Scientist: The target is a glyoxalase/fosfomycin resistance/dioxygenase domain-containing protein from Marinomonas.

Target sequence: MSQHTVFVENLADATSYYQSVFGLQPKVGSESSEPTPSLSLSASGANKQGVSLLLVEDALAAMEATKVSHSMSAIEWHSAQFWEDYHAFSGFGVVFESLPNEQAQHKQVTFMDAYGVHWQLIATE

Starting minibinder: MAKALSDKAQAFLYLEENGLWSEFKRAIKKGRSEEIEELIDEVASDPDYREKAAYLRRFWRRVRRR

The predicted pose of the binder on its target:
């Protein structure tokens, strides 16, 4: 299970964002203040994603990461309700990088979140 | 390629393209609130860049709230 590091300017605000938009939850006991505040988030409960994020509070690193975010691999988000999730993400203001590809075996679309992380929404069926 | 940029990426690329990146970064590093606000106000003085200035203001407020 891979973990993605995301540099953020405010850990509490970023945690709230990922909880609201992606339903991720803090891992109990993963909070750290060294060398800077950090917290791991993962999918839980009925959300069966294999997603794990390490949020690291470092405003300078967050600024520097912007320069390379467009070249990073997308994190897969598997959905049994593709269009429902598509519209929910759209309502949260994510930036879709293209129209959904409905010609593939599974519907899919890539988008960028508010912190510059790239995601791929993939239909499970 | 129809790749769109986030508000974050657009705002920080604007700083780089206009020679403001180093100055803003330095102000953030030193926690110089007045200097940061002046830079943001300078960006906001151009109506074409109001959205980018708005993002920078939110970014600074999130940093300040830590």
């Amino acid at each position: 299970m891979s973990q993605h590091t995301v540099f953020v300017e405010n850990l509490a605000d970023a945690t709230s964002y990922y909880q609201s938009v992606f339903g991720l939850q803090p891992k109990v006991g993963s909070e750290s203040s060294e060398p800077t505040p950090s917290l791991s988030l993962s999918a839980s409960g009925a959300n069966k994603q294999g997603v794990s994020l390490l949020l690291v509070e470092d405003a300078l690193a967050a600024m520097e990461a912007t320069k390379v975010s467009h070249s990073m691999s997308a994190i897969e988000w598997h959905s049994a309700q593709f269009w429902e999730d598509y519209h929910a993400f759209s309502g949260f203001g994510v930036v879709f990088e293209s129209l959904p590809n409905e010609q593939a075996q599974h519907k899919q679309v890539t988008f960028m979140d508010a912190y510059g992380v790239h995601w791929q929404l993939i239909a499970t069926e | 390629m129809a790749k769109a940029l986030s508000d974050k990426a657009q705002a920080f690329l604007y700083l780089e393209e206009n020679g403001l990146w180093s100055e803003f970064k330095r102000a953030i590093k030193k926690g110089r609130s007045e200097e940061i606000e002046e830079l943001i106000d300078e960006v906001a003085s151009d109506p074409d860049y109001r959205e980018k200035a708005a993002y920078l203001r939110r970014f600074w407020r999130r940093v300040r709230r830590r």

All structures and effects on binding here are computer predictions, not measurements.

What does K25->F do in the binder's second helix?

Colleague: Predicted affinity falls sharply. The binder's K25 forms a salt bridge with target E64, which phenylalanine cannot do, and no reliable complex emerges. This spot probably favors a positive charge. The starting design stays as the template, the best so far and the base for edits.

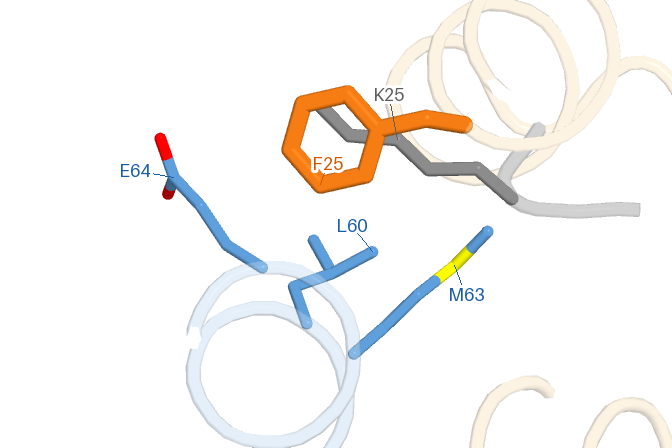
K25->F near target L60, M63 and E64, with the old side chain gray, the new one orange and target residues blue. The close-ups each come from a single predicted structure, whose polar contacts are dashed; a bond that most other predictions lack is treated as absent in the text.

Scientist: And S6->Q, in the first helix?

Colleague: Predicted affinity is about the same, so the template stands. Serine only grazes target V95, M112 and D113, and glutamine finds no lasting partner. The binder shifts: its M1 settles against target Y17, G93 and A114, while its K8, W21 and F24 lose contacts. Those changes may cancel out.

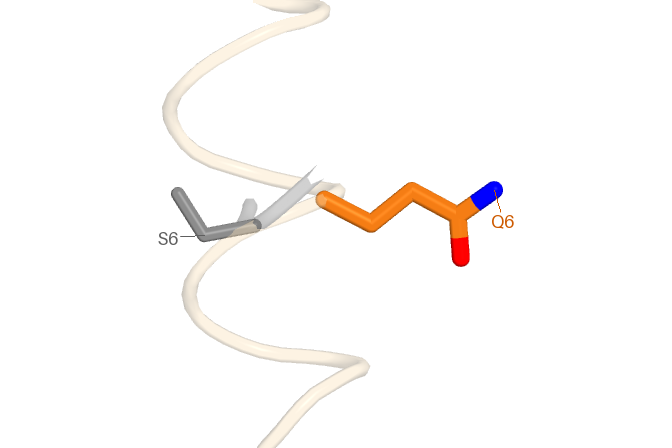
S6->Q, with the old binder overlaid on the new pose and no target residue near enough to draw.

Scientist: What about A2->L + L13->D, in that same helix?

Colleague: The design performs much like the template in silico and is not kept. The larger L2 reaches target V95, while binder position 13 has no stable contact before or after. The binder's K8 trades a hydrogen bond to the backbone of target A62 for packing against target T66.

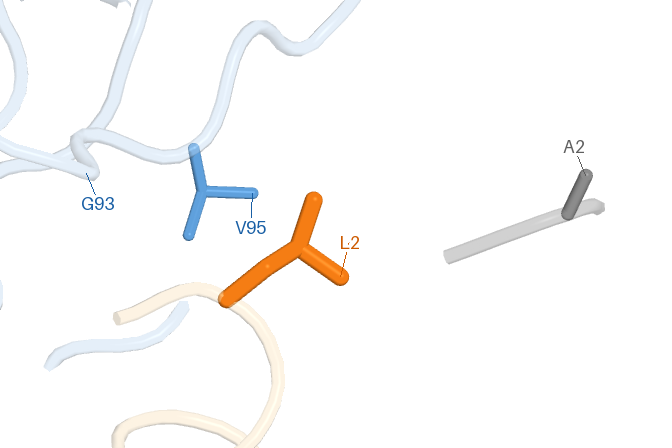
A2->L near target G93 and V95, with the old binder overlaid on the new pose.

Scientist: How does F12->W + F59->L fare?

Colleague: It is a far poorer predicted binder, with no trustworthy placement. These phenylalanines, from the first and fourth helices, both lie against target M63. Enlarging one and shrinking the other may spoil the hydrophobic fit around that methionine, though their effects cannot be separated.

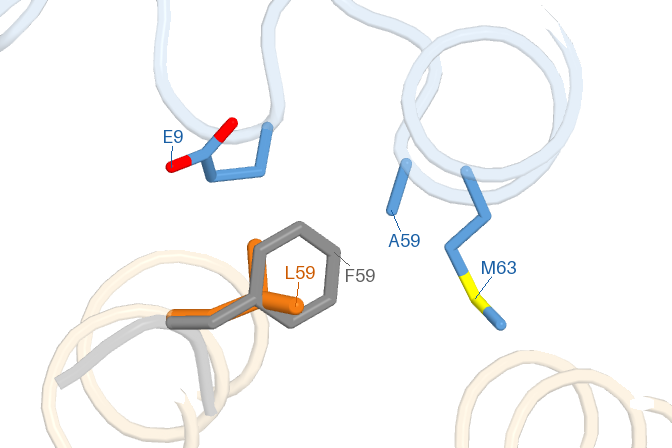
F59->L overlaid on the template's pose, near target E9, A59 and M63.

Scientist: What happens with M1->Q + K8->L, at the N-terminus and in the first helix?

Colleague: Predicted affinity rises greatly, and this becomes the template. L8 gives up lysine's hydrogen bond to the backbone of target A62 and rests on target T66. Binder A9 now meets that threonine too, and binder F12 and L13 reach target K67. Leucine, nonpolar and helix-friendly, plausibly seats the helix more closely. Q1 only brushes target E97, but either edit could contribute.

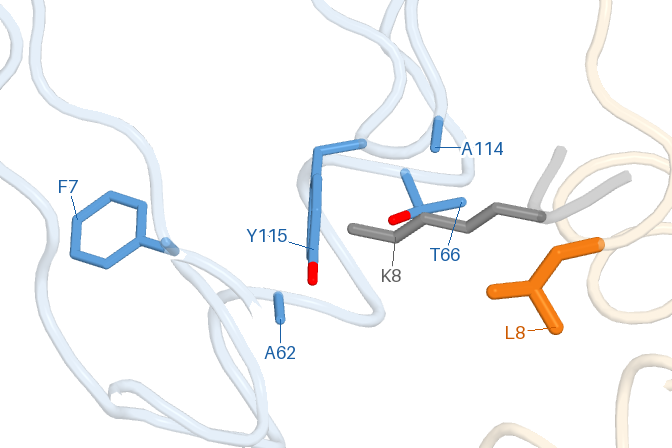
K8->L among target F7, A62, T66, A114 and Y115.

Scientist: From there, what does K3->M + L8->F do?

Colleague: It underperforms badly in silico, and its binding position is uncertain. The binder's K3 only skims the target around H70 and E97, whereas L8 sits against target T66. A rigid ring may be too bulky there, although the edit at position 3 could also matter.

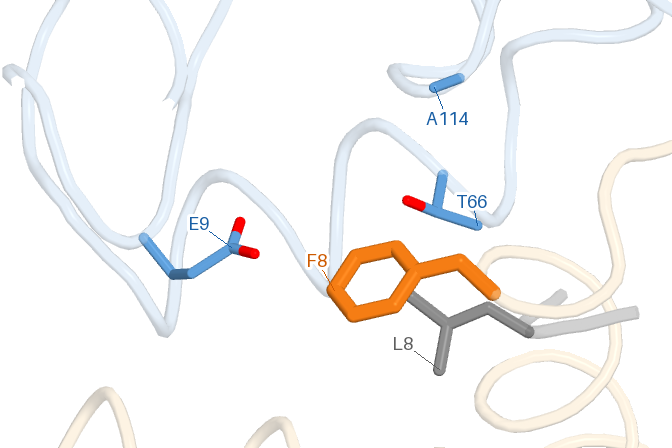
L8->F near target E9, T66 and A114.

Scientist: And F12->W + F59->Q?

Colleague: Predicted affinity falls steeply, and no convincing complex forms. In the template, F12 covers target M63, T66 and K67, and F59 touches target E9 and M63. Polar glutamine is probably a poor neighbor for methionine, and tryptophan may crowd the site.

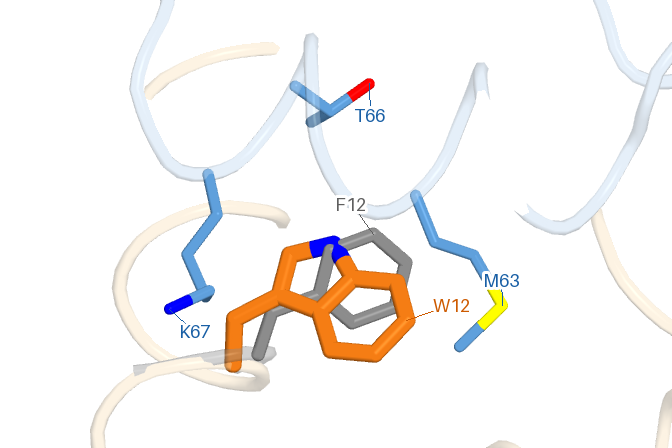
F12->W overlaid on the template's pose, near target M63, T66 and K67.

Scientist: What about F12->E + R62->H?

Colleague: That is a much poorer predicted binder, without a dependable pose. Glutamate puts a charge where the ring covers target M63. In the fourth helix, R62 makes a salt bridge with target E9 and a backbone hydrogen bond to target N10. Histidine, shorter and mostly neutral, is unlikely to keep the bridge. Either loss could be responsible.

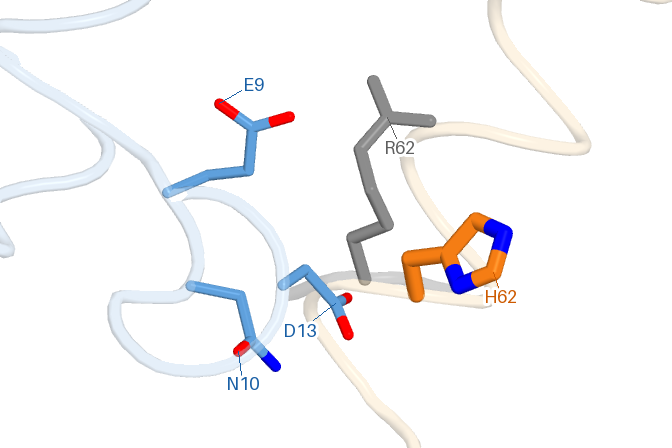
R62->H overlaid on the template's pose, near target E9, N10 and D13.

Scientist: How does K25->R + V63->M compare?

Colleague: It underperforms by a wide margin in silico. Arginine keeps the salt bridge to target E64 but loses lysine's packing against target L60 and M63. The binder's new methionine, in the fourth helix, still touches target A59 but not E9. Nearby, binder R62 loses its hydrogen bond to target N10, and binder R65 its bridge to target D13. Preserving charge and hydrophobicity seems insufficient when shape changes.

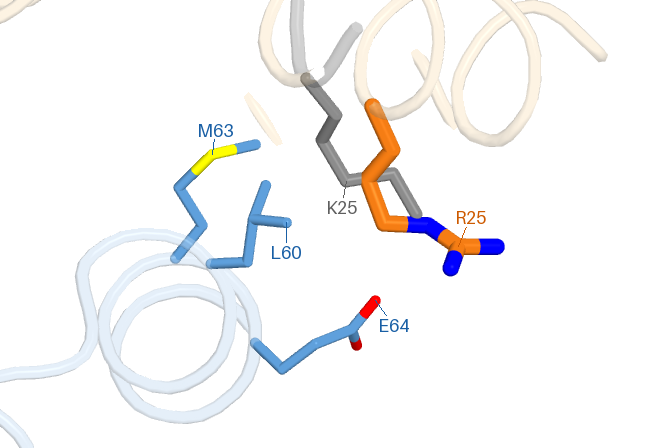
K25->R near target L60, M63 and E64.

Scientist: What comes of K3->N + F59->L?

Colleague: A large fall in predicted affinity. Leucine still meets target E9 and M63, and position 3 loses only glancing contacts, so the edited sites explain little. Elsewhere, binder L8, F24 and R62 lose contacts with target T66, M63 and N10, respectively. The full ring at 59 may support the wider interface, though that edit is not isolated.

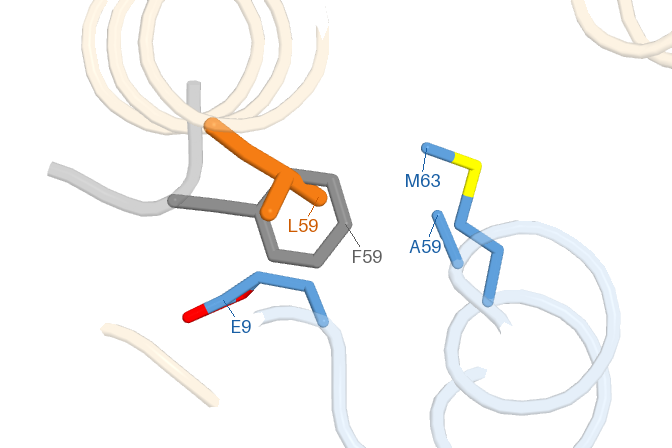
F59->L near target E9, A59 and M63.

Scientist: And R66->E, at the binder's C-terminus?

Colleague: The design is a far poorer predicted binder. Arginine lies along target E9, N10 and E57, while glutamate holds no steady contact, probably because this acidic patch repels it. Binder R65 also switches its salt bridge from target D13 to E57.

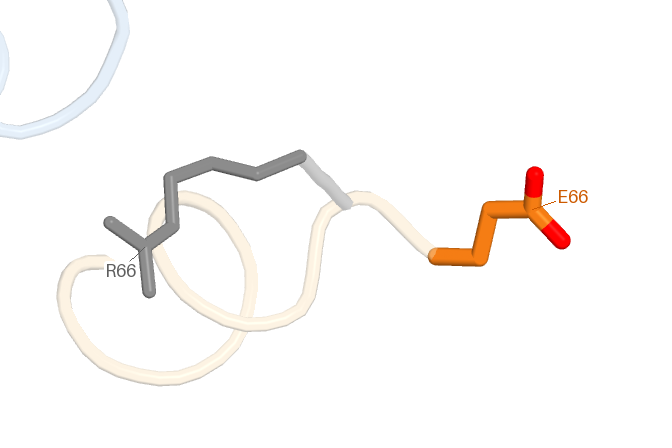
R66->E, with the old binder overlaid on the new pose and no target residue near enough to draw.

Scientist: What does F12->L + W21->L do?

Colleague: It underperforms in silico. L12 keeps phenylalanine's partners, target M63, T66 and K67. In the second helix, W21 spans target M63, E64 and K67 and hydrogen-bonds to that glutamate, whereas leucine reaches only the lysine. That suggests the missing indole is the main cost.

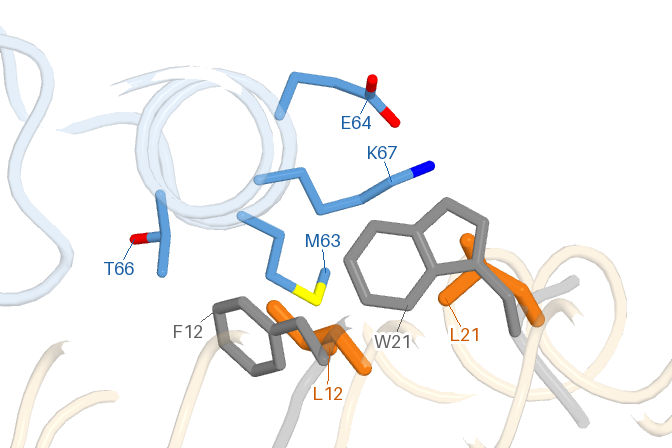
F12->L + W21->L near target M63, E64, T66 and K67.

Scientist: And K3->A + W21->L?

Colleague: Predicted affinity falls here as well. L21 again retains only target K67, A3 makes no stable contact, and binder I28 slips off target M63. Both designs with W21->L lose ground, which supports a role for tryptophan's broad ring and hydrogen bond without proving it. The template still carries only M1->Q + K8->L.

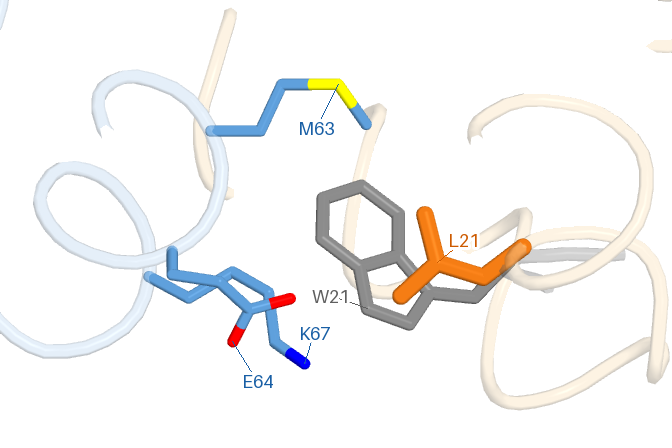
W21->L near target M63, E64 and K67.

Scientist: How about R62->P?

Colleague: It underperforms severely in silico and cannot be placed reliably. Proline removes the charge that pairs with target E9. It also lacks a backbone NH and may distort the fourth helix where it meets target N10.

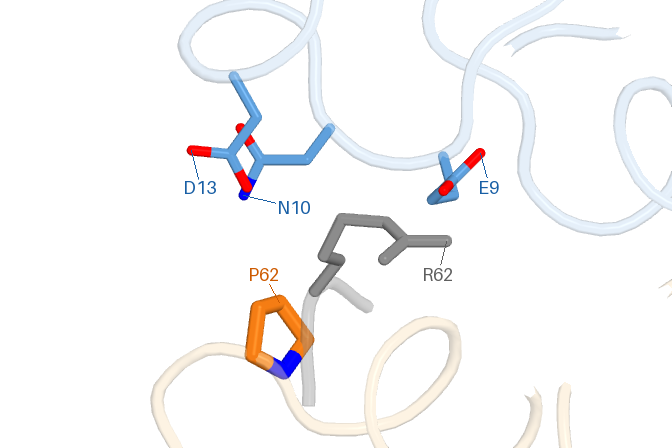
R62->P overlaid on the template's pose, near target E9, N10 and D13.

Scientist: What happens with L5->R, in the first helix?

Colleague: It is a better predicted binder and becomes the template. Leucine scarcely reaches target M112. Arginine forms a salt bridge with target E9, hydrogen-bonds to target T66 and the backbone of A114, and lies against target T66, A114 and Y115. Binder A2 also picks up target D113. A long side chain with a charged, hydrogen-donating tip appears to use polar partners that leucine cannot.

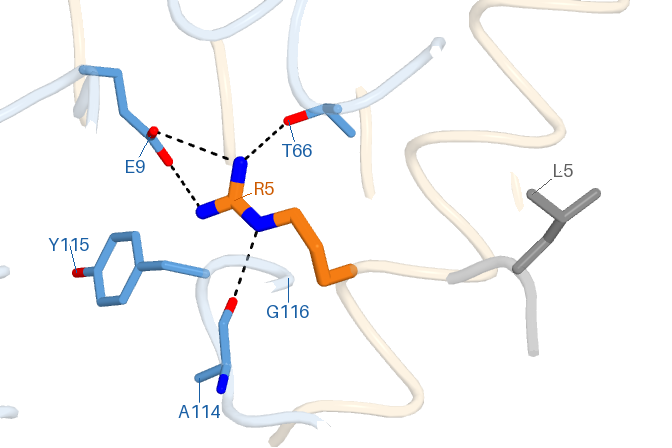
L5->R near target E9, T66, A114, Y115 and G116, with the old binder overlaid on the new pose.

Scientist: What does L13->D + K25->F do on that template?

Colleague: Predicted affinity falls a long way, so neither edit is kept. D13 in the binder loses leucine's contact with target K67. F25 rests against target L60, M63 and E64, but the salt bridge is gone. Farther off, binder A2 loses its backbone hydrogen bond with target G93 and its packing with V95 and M112. K25->F alone harms the starting design, so it probably contributes, but position 13 now has a contact to lose too.

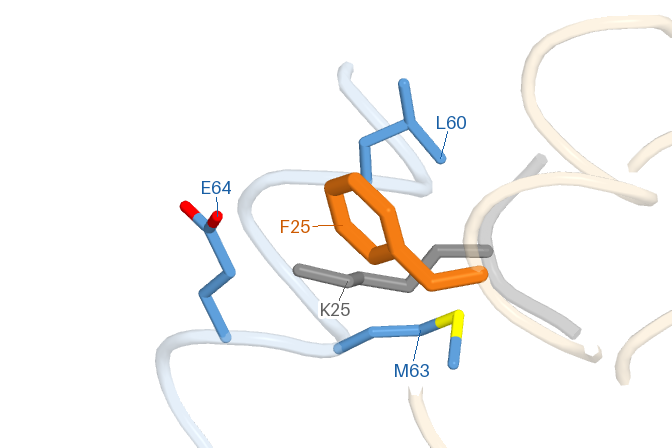
K25->F near target L60, M63 and E64.

Scientist: Which design is best overall?

Colleague: The one carrying M1->Q + L5->R + K8->L, a far better predicted binder than the start, with a confidently modelled interface.

Final sequence: QAKARSDLAQAFLYLEENGLWSEFKRAIKKGRSEEIEELIDEVASDPDYREKAAYLRRFWRRVRRR

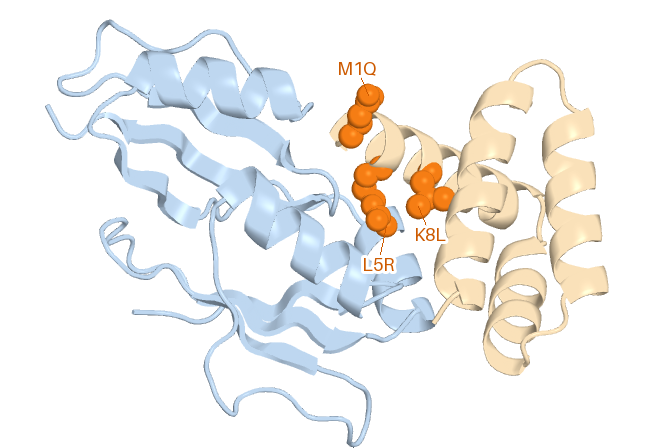
The final complex, with the target pale blue, the binder pale orange and the side chains from M1->Q + L5->R + K8->L as orange spheres.

Scientist: So what does this target want from a binder?

Colleague: The predictions favor nonpolar cover over the target helix bearing L60, M63, T66 and K67. Binder F12, W21, F24, I28 and F59 surround the methionine, with W21 also hydrogen-bonding to target E64. Aliphatic side chains at binder positions 8, 9 and 13 extend that cover along target T66 and K67, and binder A2 tucks in by target G93 and V95.

Around this core they favor complementary charges: binder R5 and R62 for target E9, R65 for target D13, R66 near target E57, K25 for target E64, and E16 for target K67.

Single edits argue against phenylalanine at binder position 25, proline at 62 and glutamate at 66. Paired edits suggest, less firmly, avoiding a ring at 8, tryptophan or an acid at 12, and smaller side chains at 21 and 59.